The target is bacterial peptide deformylase.

Target sequence: MAIRTIISDPDDRIVRGKAKRVARIDDSIRRLFDDMIDTMRHAPGVGLAAPQIGVPLRVIVVEYEGVLHTVVNPEIVKSQGTETDDEGCLSVPNWQGPVTRATSLVVKGRDRDGAEVRIRADGWLARIFQHECDHLDGTLFIDRVQNRADIHWVDPDEDDDDEPGGTRRRRVRRRIRSSAAVSQAVQSET

Starting minibinder: GIQFKLHQKIWFFLKRQGVSDDSKELTELTSEVMKNIKKKYGVKSDKEALKYFKKLEKKLEKQ

The two are predicted to dock like this:
Amino acid sequence: MAIRTIISDPDDRIVRGKAKRVARIDDSIRRLFDDMIDTMRHAPGVGLAAPQIGVPLRVIVVEYEGVLHTVVNPEIVKSQGTETDDEGCLSVPNWQGPVTRATSLVVKGRDRDGAEVRIRADGWLARIFQHECDHLDGTLFIDRVQNRADIHWVDPDEDDDDEPGGTRRRRVRRRIRSSAAVSQAVQSET
Amino acid sequence: GIQFKLHQKIWFFLKRQGVSDDSKELTELTSEVMKNIKKKYGVKSDKEALKYFKKLEKKLEKQ
């Protein structure tokens, strides 16, 4: 398993190219999935397409709400609805913009073992699949932002601490053992 | 490789807090926190959930 370098050049030939269909799902494809999963989780992201690590194959991984999807030759069918929300991309670091996507769809393809899969996706999961499938045709989210002035910079160390007049502060550190502790703190705020 | 601001902020917050050094565990916890925020405040939008998380982050960092 390896953390692969994610291509961050929006003009890269492989990122902008059309990925090839996978004819046979073998151990090399399974190893590719393992690398993609490790790379996505480390980045971090909730989706990754093989062209983003320099592999021009129609292979995607998606992980959302504790469910991991490994899809070969994915195809979006039965898309319905529209919603606009901000997206970013591991290949366009620190930029985000509003993208309109279908809110409901089905993804067809094959899993890492070659079995046919049919995944119903709605809401964010639908958005994730559309974003990753776009990569297979060389489309970046910045291509889909209607008004390019709405593409905006997102500071990784953001943003309330960067208010005018603010200075870098030492942060009081506290260990949080689980999301339950975060949820309890959320309940005490209004 | 899609990213959301909410997912990134939660993931890096949990990492800074020392919850885990394992990327798989951080991803799983991040998903759980996102789900809990959306459920508690009855929101489906990342943008709205992000507002609530920012308030929580400030509170927890001051403790």
């Amino acid at each position: 398993m390896a953390i692969r370098t994610i291509i961050s050049d929006p003009d890269d030939r492989i990122v902008r190219g059309k990925a090839k269909r996978v004819a046979r799902i073998d151990d090399s494809i399974r190893r590719l999935f393992d690398d993609m999963i490790d790379t996505m989780r480390h980045a971090p992201g909730v989706g990754l397409a093989a062209p983003q690590i320099g592999v021009p194959l129609r292979v995607i991984v998606v992980e959302y709400e504790g469910v991991l999807h490994t899809v070969v030759n994915p195809e979006i069918v039965k898309s319905q609805g529209t919603e606009t929300d901000d997206e970013g991309c591991l290949s366009v670091p620190n930029w985000q913009g509003p993208v309109t996507r279908a809110t409901s769809l089905v993804v067809k393809g094959r899993d890492r073992d070659g079995a046919e899969v049919r995944i119903r996706a709605d809401g964010w999961l639908a958005r994730i699949f559309q974003h990753e499938c776009d990569h297979l045709d060389g489309t970046l989210f910045i291509d889909r932002v209607q008004n390019r002035a709405d593409i905006h910079w997102v500071d990784p160390d953001e943003d309330d601490d960067d208010e005018p007049g603010g200075t870098r502060r030492r942060r009081v550190r506290r260990r949080i053992r689980s999301s339950a502790a975060v949820s309890q703190a959320v309940q005490s705020e209004t | 490789g899609i990213q959301f601001k909410l997912h990134q902020k939660i993931w890096f917050f949990l990492k800074r807090q020392g919850v885990s050094d394992d990327s798989k565990e951080l991803t799983e916890l991040t998903s759980e926190v996102m789900k809990n925020i959306k459920k508690k405040y009855g929101v489906k939008s990342d943008k709205e959930a992000l507002k609530y998380f920012k308030k929580l982050e400030k509170k927890l960092e001051k403790q």

All structures and outcomes here are computed, not measured: each effect comes from comparing predicted interfaces.

## Variant 1

With p.Lys9Val/p.Leu56Asn, predicted binding is weaker than for the starting design. In the binder's third helix, Leu56 rests on target Ala185 and Val186, whereas Asn56 lies against Glu189. Val9, in the first helix, meets target Asp159, which lysine only grazes. Giving up a nonpolar contact may be the cost, though neither replacement is tested alone.

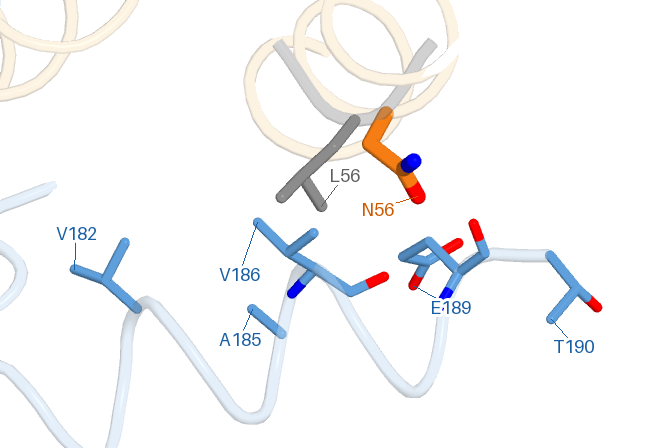
Binder p.Leu56Asn near target Ala185, Val186 and Glu189, with the old side chain gray, the new one orange and target residues blue. In every panel, a dashed line is a polar contact in that particular model; the text follows the consensus of the predictions, so the two can differ.

## Variant 2

Predicted affinity falls sharply with p.Gly1Arg/p.Ser31Thr. The backbone of binder Gly1 hydrogen-bonds to target Gln52, Glu132, His135 and the Leu90 backbone. Arg1 lies against Gly45, Gly47 and Leu90 but loses the bonds to Glu132 and Leu90. Binder Thr31 touches target Glu65 just as serine does, so the disturbed N-terminus is the likelier cause.

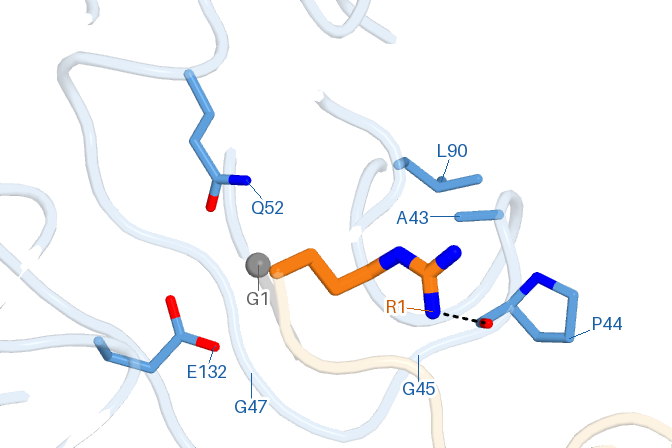
Binder p.Gly1Arg among target Gly45, Gly47, Gln52, Leu90 and Glu132.

## Variant 3

The pair p.Phe4Gln/p.Leu56Ile gives stronger predicted binding and becomes the current lead. Binder Phe4, in the N-terminal loop, touches target Val46, Tyr64, Trp124 and Ile128, while Gln4 keeps only Trp124. Binder Ile2 now reaches Val46 and Trp124, and Ile56 retains nonpolar contact with target Val186. Removing the ring may let the loop settle better, but either replacement could be responsible.

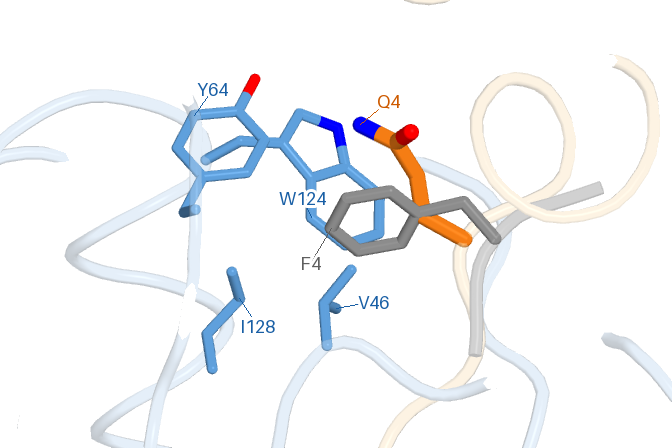
Binder p.Phe4Gln beside target Val46, Tyr64, Trp124 and Ile128.

## Variant 4

Predicted affinity is essentially unchanged by p.Gly1Ala/p.Gln63Asn, so the current lead stays. Binder Ala1 preserves glycine's hydrogen bonds and adds contact with target Leu48 and Leu90, suggesting room for a methyl group. At the binder's C-terminus, Gln63 only brushes target Arg174, and Asn63 has no lasting partner.

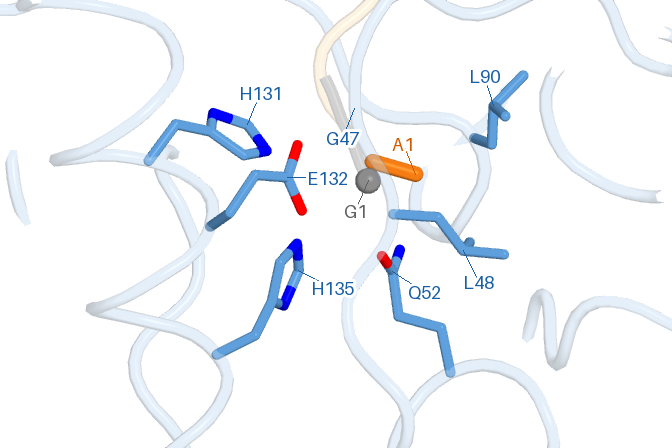
Binder p.Gly1Ala with target Leu48, Gln52, Leu90, Glu132 and His135.

## Variant 5

For p.Ile2Met/p.Val19Gln, predicted binding matches the current lead, which is kept. Binder Met2 occupies isoleucine's site among target Val46, Glu87, Trp124, Arg127, Ile128 and His131, exchanging a backbone hydrogen bond to His131 for one to Gly47. In the loop after the binder's first helix, Val19 rests on target Ser178 and Ser179, while Gln19 bonds to their backbones and that of Ile176, with no net benefit.

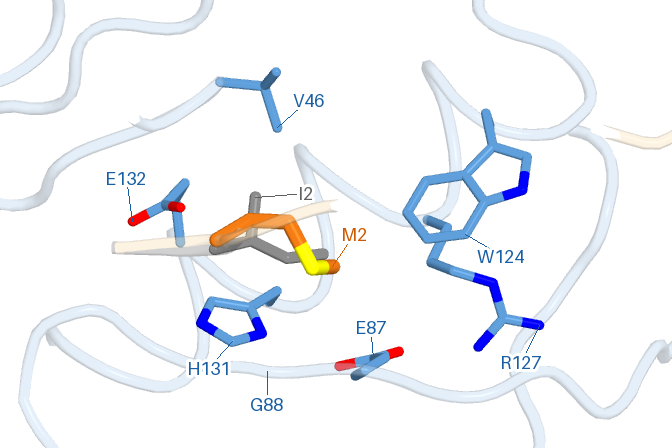
Binder p.Ile2Met among target Val46, Glu87, Trp124, Arg127 and His131.

## Variant 6

Predicted affinity rises with p.Gln3Ile/p.Phe12Leu, and both replacements pass into the current lead. Like glutamine, binder Ile3 pairs its backbone with target Gly88 and lies along Gly88, Cys89 and Leu90, a largely nonpolar surface that may suit it. In the first helix, Leu12 mostly gives up phenylalanine's contact with target Pro44, while binder Trp11 gains target His42. The contacts do not single out a cause.

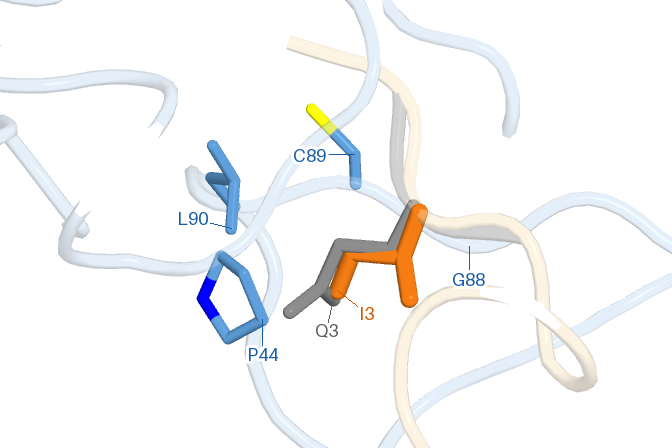
Binder p.Gln3Ile beside target Pro44, Gly88, Cys89 and Leu90.

## Variant 7

With p.Lys9Val/p.Ser23Glu, predicted binding is much weaker, and the binder has no reliable placement on the target. In the current lead, binder Ser23 sits in the second helix against target Arg41 and His42, and Lys9 only skims Asp159. Val9 still allows a defined complex in variant 1, which casts suspicion on the longer Glu23, but there are no dependable new contacts to confirm this.

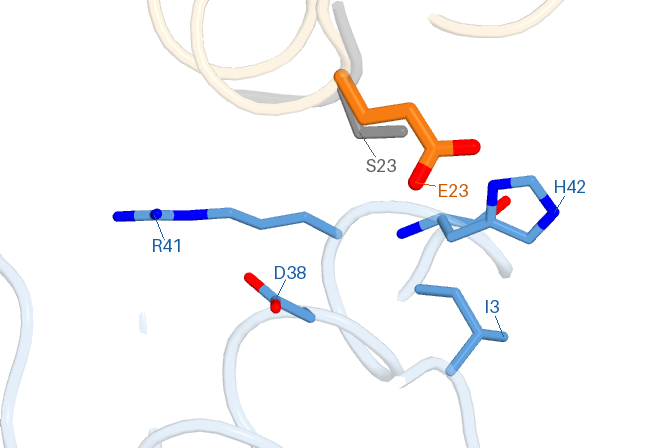
Binder p.Ser23Glu, overlaid on the earlier design's pose, near target Asp38, Arg41 and His42.

## Variant 8

The replacements p.Gly1His/p.Ile3Gln leave predicted affinity about level and are not kept. Binder His1 retains the bonds to target Gln52, Glu132 and His135, adds His131, and uses its side chain to bond to the Pro44 and Leu90 backbones. Binder Gln3 keeps target Gly88 but loses isoleucine's contact with Cys89 and Leu90, which His1 now touches. The effects may offset each other, and bulk alone seems not to explain the arginine result.

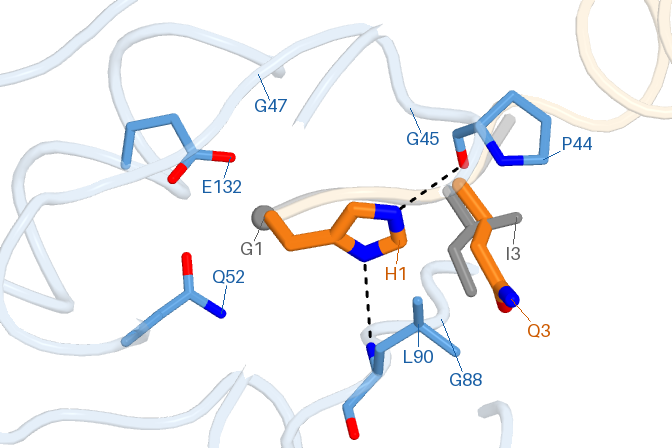
Binder p.Gly1His/p.Ile3Gln with target Pro44, Gln52, Gly88, Leu90 and Glu132.

## Variant 9

Predicted affinity drops steeply with p.Ser31Gly/p.Lys38Leu, both in the binder's second helix. Binder Ser31 touches target Glu65 and hydrogen-bonds to the Gly66 backbone, and Lys38 forms a salt bridge with Glu65. Neither new residue holds a contact, and binder Asp46 also loses its bond to target Tyr64. Release of this polar patch probably contributes, and glycine may also loosen the helix.

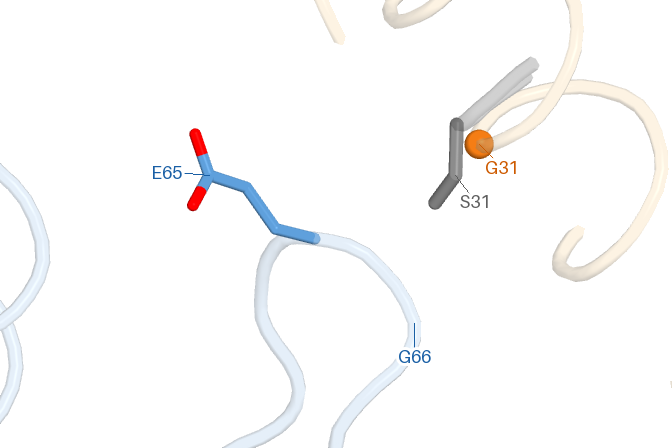
Binder p.Ser31Gly next to target Glu65 and Gly66.

## Variant 10

The variant p.His7Phe/p.Trp11Tyr is predicted to bind about as well as the current lead and is set aside. In the binder's first helix, Phe7 keeps histidine's contact with target Val46 but not Pro44. Tyr11 reproduces tryptophan's hydrogen bond to the target Arg41 backbone and its contact with Pro44, losing His42. Both positions appear to accept another ring.

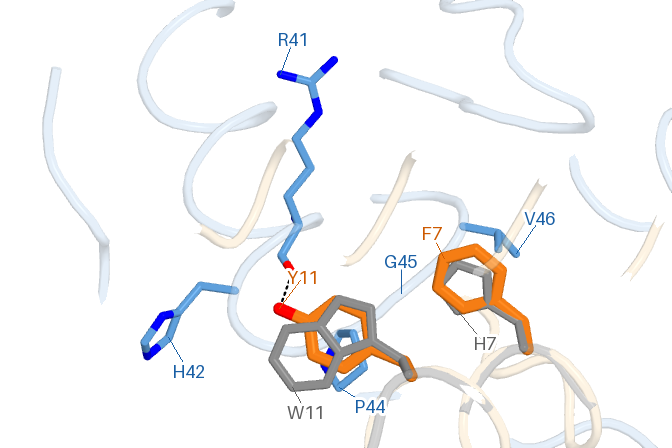
Binder p.His7Phe/p.Trp11Tyr along target Arg41, His42, Pro44 and Val46.

## Variant 11

Predicted binding is stronger with p.Ile2Ala/p.Gln4Asn, which becomes the current lead. Binder Ala2 sheds isoleucine's contacts with target Glu87, Trp124 and Arg127 but still touches Ile128 and His131. Its backbone keeps the bonds to Val46 and Glu132 and adds Gly47 and His131. Binder Asn4 touches target Val46 and Trp124, as glutamine does. Shorter side chains may let the backbone seat more closely, although their contributions are not separated.

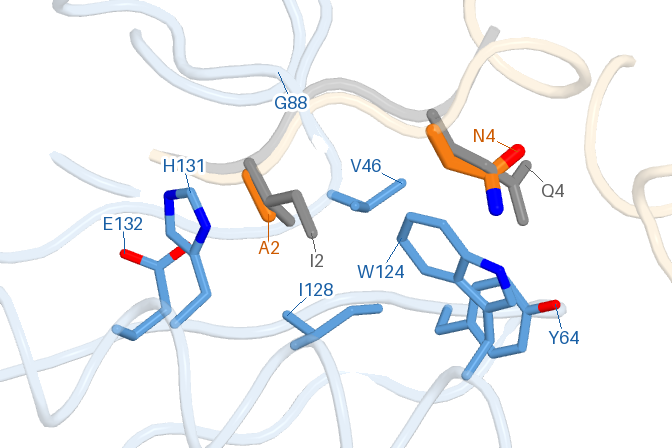
Binder p.Ile2Ala/p.Gln4Asn among target Val46, Trp124, Ile128, His131 and Glu132.

## Variant 12

No appreciable shift in predicted affinity follows p.Asn36Glu/p.Lys59Arg, and the current lead stands. In the binder's third helix, Arg59 preserves lysine's salt bridge with target Glu189, as expected when the charge is conserved. In the second helix, Asn36 only grazes target Gln187, while Glu36 hydrogen-bonds to Ser183 without evident reward.

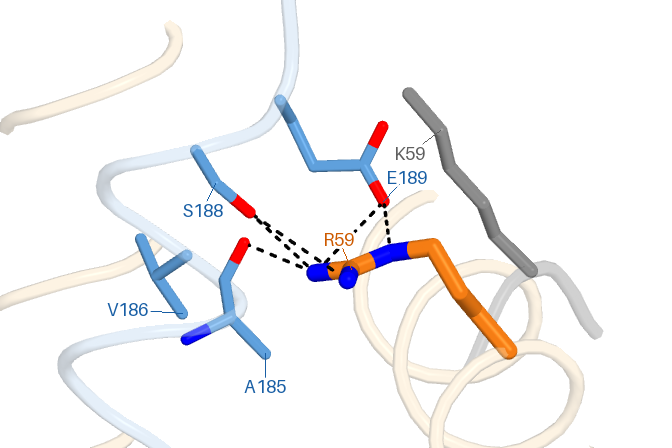
Binder p.Lys59Arg near target Ala185, Val186, Ser188 and Glu189.

## Variant 13

With p.Gln8Arg/p.Lys35Ile, predicted binding stays much the same, and neither replacement is adopted. Binder Arg8, in the first helix, rests on target Pro44, which glutamine hardly reaches. Ile35, in the second, meets target Glu65 where lysine has no steady partner. These added contacts seem to count for little.

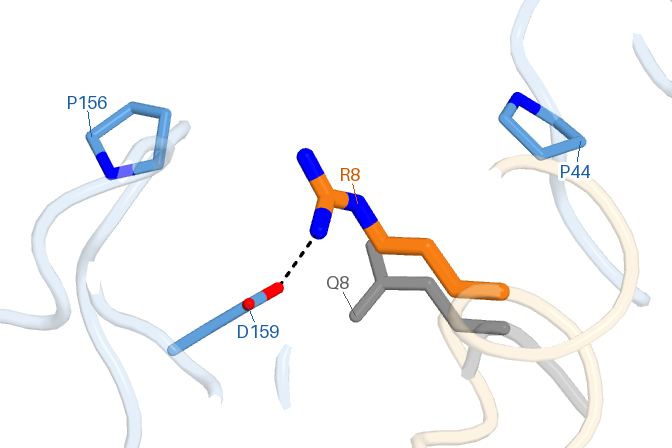
Binder p.Gln8Arg near target Pro44, Pro156 and Asp159.

## Variant 14

Predicted affinity falls with p.Ile37Arg/p.Ile56Ala. In the current lead, binder Ile56 lies against target Glu189, and alanine loses that contact, as does binder Lys40. Arg37, in the second helix, reaches target Thr190, whereas Ile37 has no persistent target contact. Removing these isoleucines may weaken the interface, the binder's own helix packing, or both.

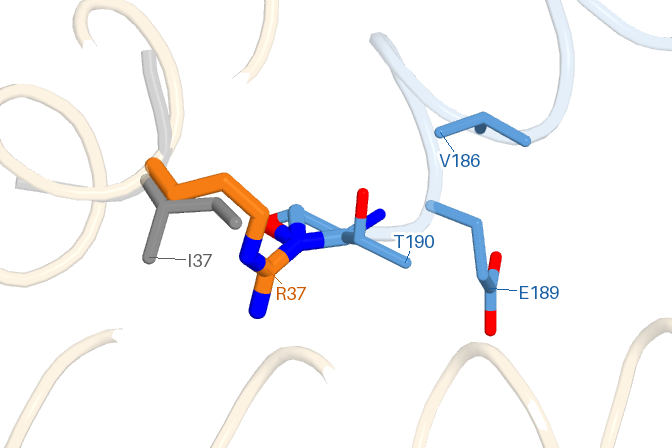
Binder p.Ile37Arg near target Val186, Glu189 and Thr190.

## Variant 15

The pair p.Lys5Trp/p.Asp46Phe weakens predicted binding. In the binder's third helix, Asp46 hydrogen-bonds to target Tyr64, despite lying near the like-charged Glu65. Phe46 cannot make that bond and only brushes Asp85 and Trp124. In the first helix, Trp5 merely grazes target Gln96, much as lysine does. Neither ring finds a snug site, so the lost bond may go uncompensated.

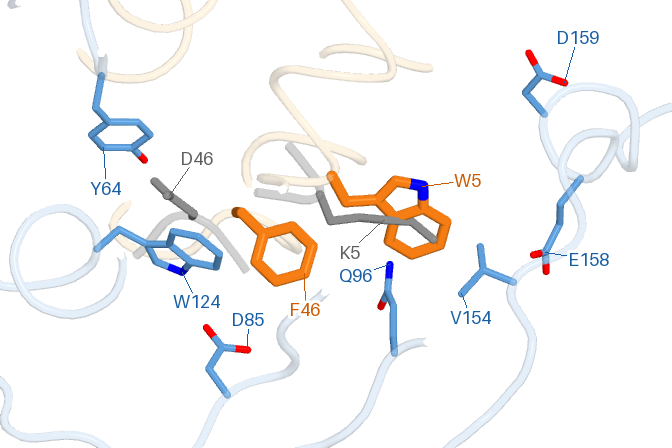
Binder p.Lys5Trp/p.Asp46Phe with target Tyr64, Asp85, Gln96 and Trp124.

## Variant 16

Predicted affinity holds steady with p.Asn4Asp/p.Ser23Asp, leaving the current lead in place. Binder Asp4 keeps asparagine's contact with target Val46 and hydrogen-bonds to Trp124. Binder Asp23 reproduces serine's contacts with target Arg41 and His42, including the hydrogen bond to His42. If Glu23 is to blame in variant 7, its length is a likelier problem than its charge.

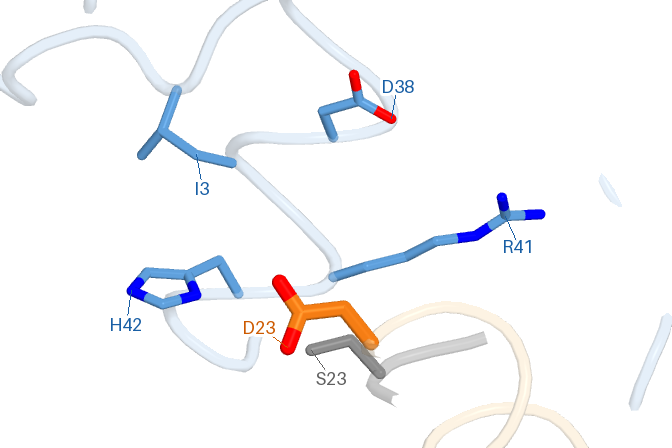
Binder p.Ser23Asp beside target Asp38, Arg41 and His42.

## Variant 17

For p.Ala2Lys/p.Gln63Asn, predicted binding is weaker. Binder Lys2 extends beyond alanine to touch target Val46, Glu87, Trp124 and Arg127, but loses the backbone bond to His131. Binder position 63 has no stable contact either way, and Asn63 is tolerated in variant 4. Lysine is therefore the likelier cause, perhaps because it brings a positive charge into a partly nonpolar site beside target Arg127.

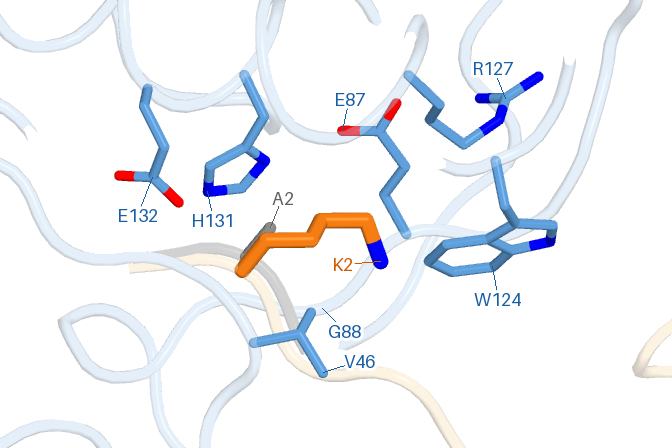
Binder p.Ala2Lys among target Val46, Glu87, Trp124, Arg127 and His131.

## Variant 18

Predicted affinity declines with p.Gln8Phe/p.Asp46Ile. Binder Phe8 settles on target Pro44, which glutamine only skims, and Ile46 trades aspartate's hydrogen bond to target Tyr64 for contact with Trp124. Together with variant 15, this suggests that position 46 prefers a polar side chain, though both tests include another replacement.

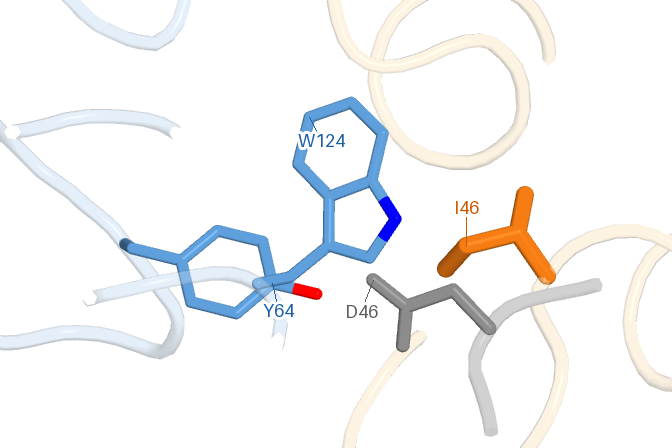
Binder p.Asp46Ile near target Tyr64 and Trp124.

## The final design

Variant 11 is the best overall, with a confidently modelled interface and much stronger predicted binding than the start. It carries p.Ile2Ala/p.Gln3Ile/p.Phe4Asn/p.Phe12Leu/p.Leu56Ile.

Final sequence: GAINKLHQKIWLFLKRQGVSDDSKELTELTSEVMKNIKKKYGVKSDKEALKYFKKIEKKLEKQ

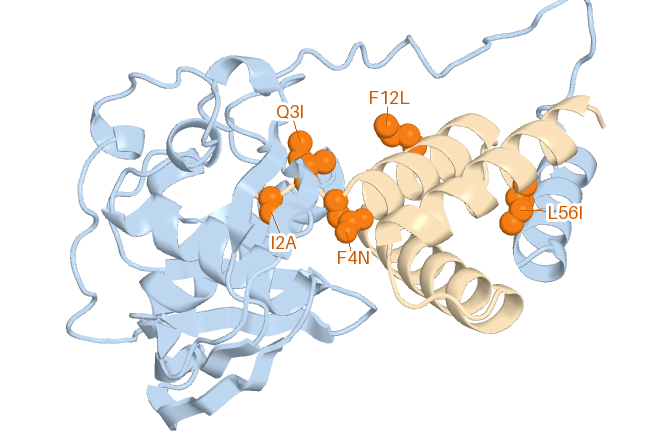
The final complex, with the target pale blue, the binder pale orange and side chains that differ from the start as orange spheres.

## What this target wants

The predictions favor a binder whose N-terminal backbone bonds to target Val46, Gly47, Gln52, Gly88, Leu90, His131, Glu132 and His135. They support glycine at binder position 1, with alanine or histidine tolerated, and a compact alanine at 2. Position 3 suits isoleucine against target Cys89 and Leu90, and position 4 a short polar residue such as asparagine or aspartate beside Trp124.

Along the binder's helices, they favor retaining a hydrogen-bonding aromatic at 11 and serine or aspartate at 23, both near target Arg41. Binder Ser31, Lys38 and Asp46 supply polar partners for the target's Tyr64 to Gly66 stretch. Near the target's C-terminus, the preferred design has isoleucine at binder position 56 and a positive charge at 59 facing Glu189.

The predictions argue against arginine at binder position 1, lysine at 2, glutamate at 23, nonpolar residues at 46, asparagine or alanine at 56, and stripping the contacts at 31 and 38 together. Every variant pairs its replacements, so these preferences are inferences. Overall, preserving hydrogen bonds appears to serve predicted binding better than adding bulk.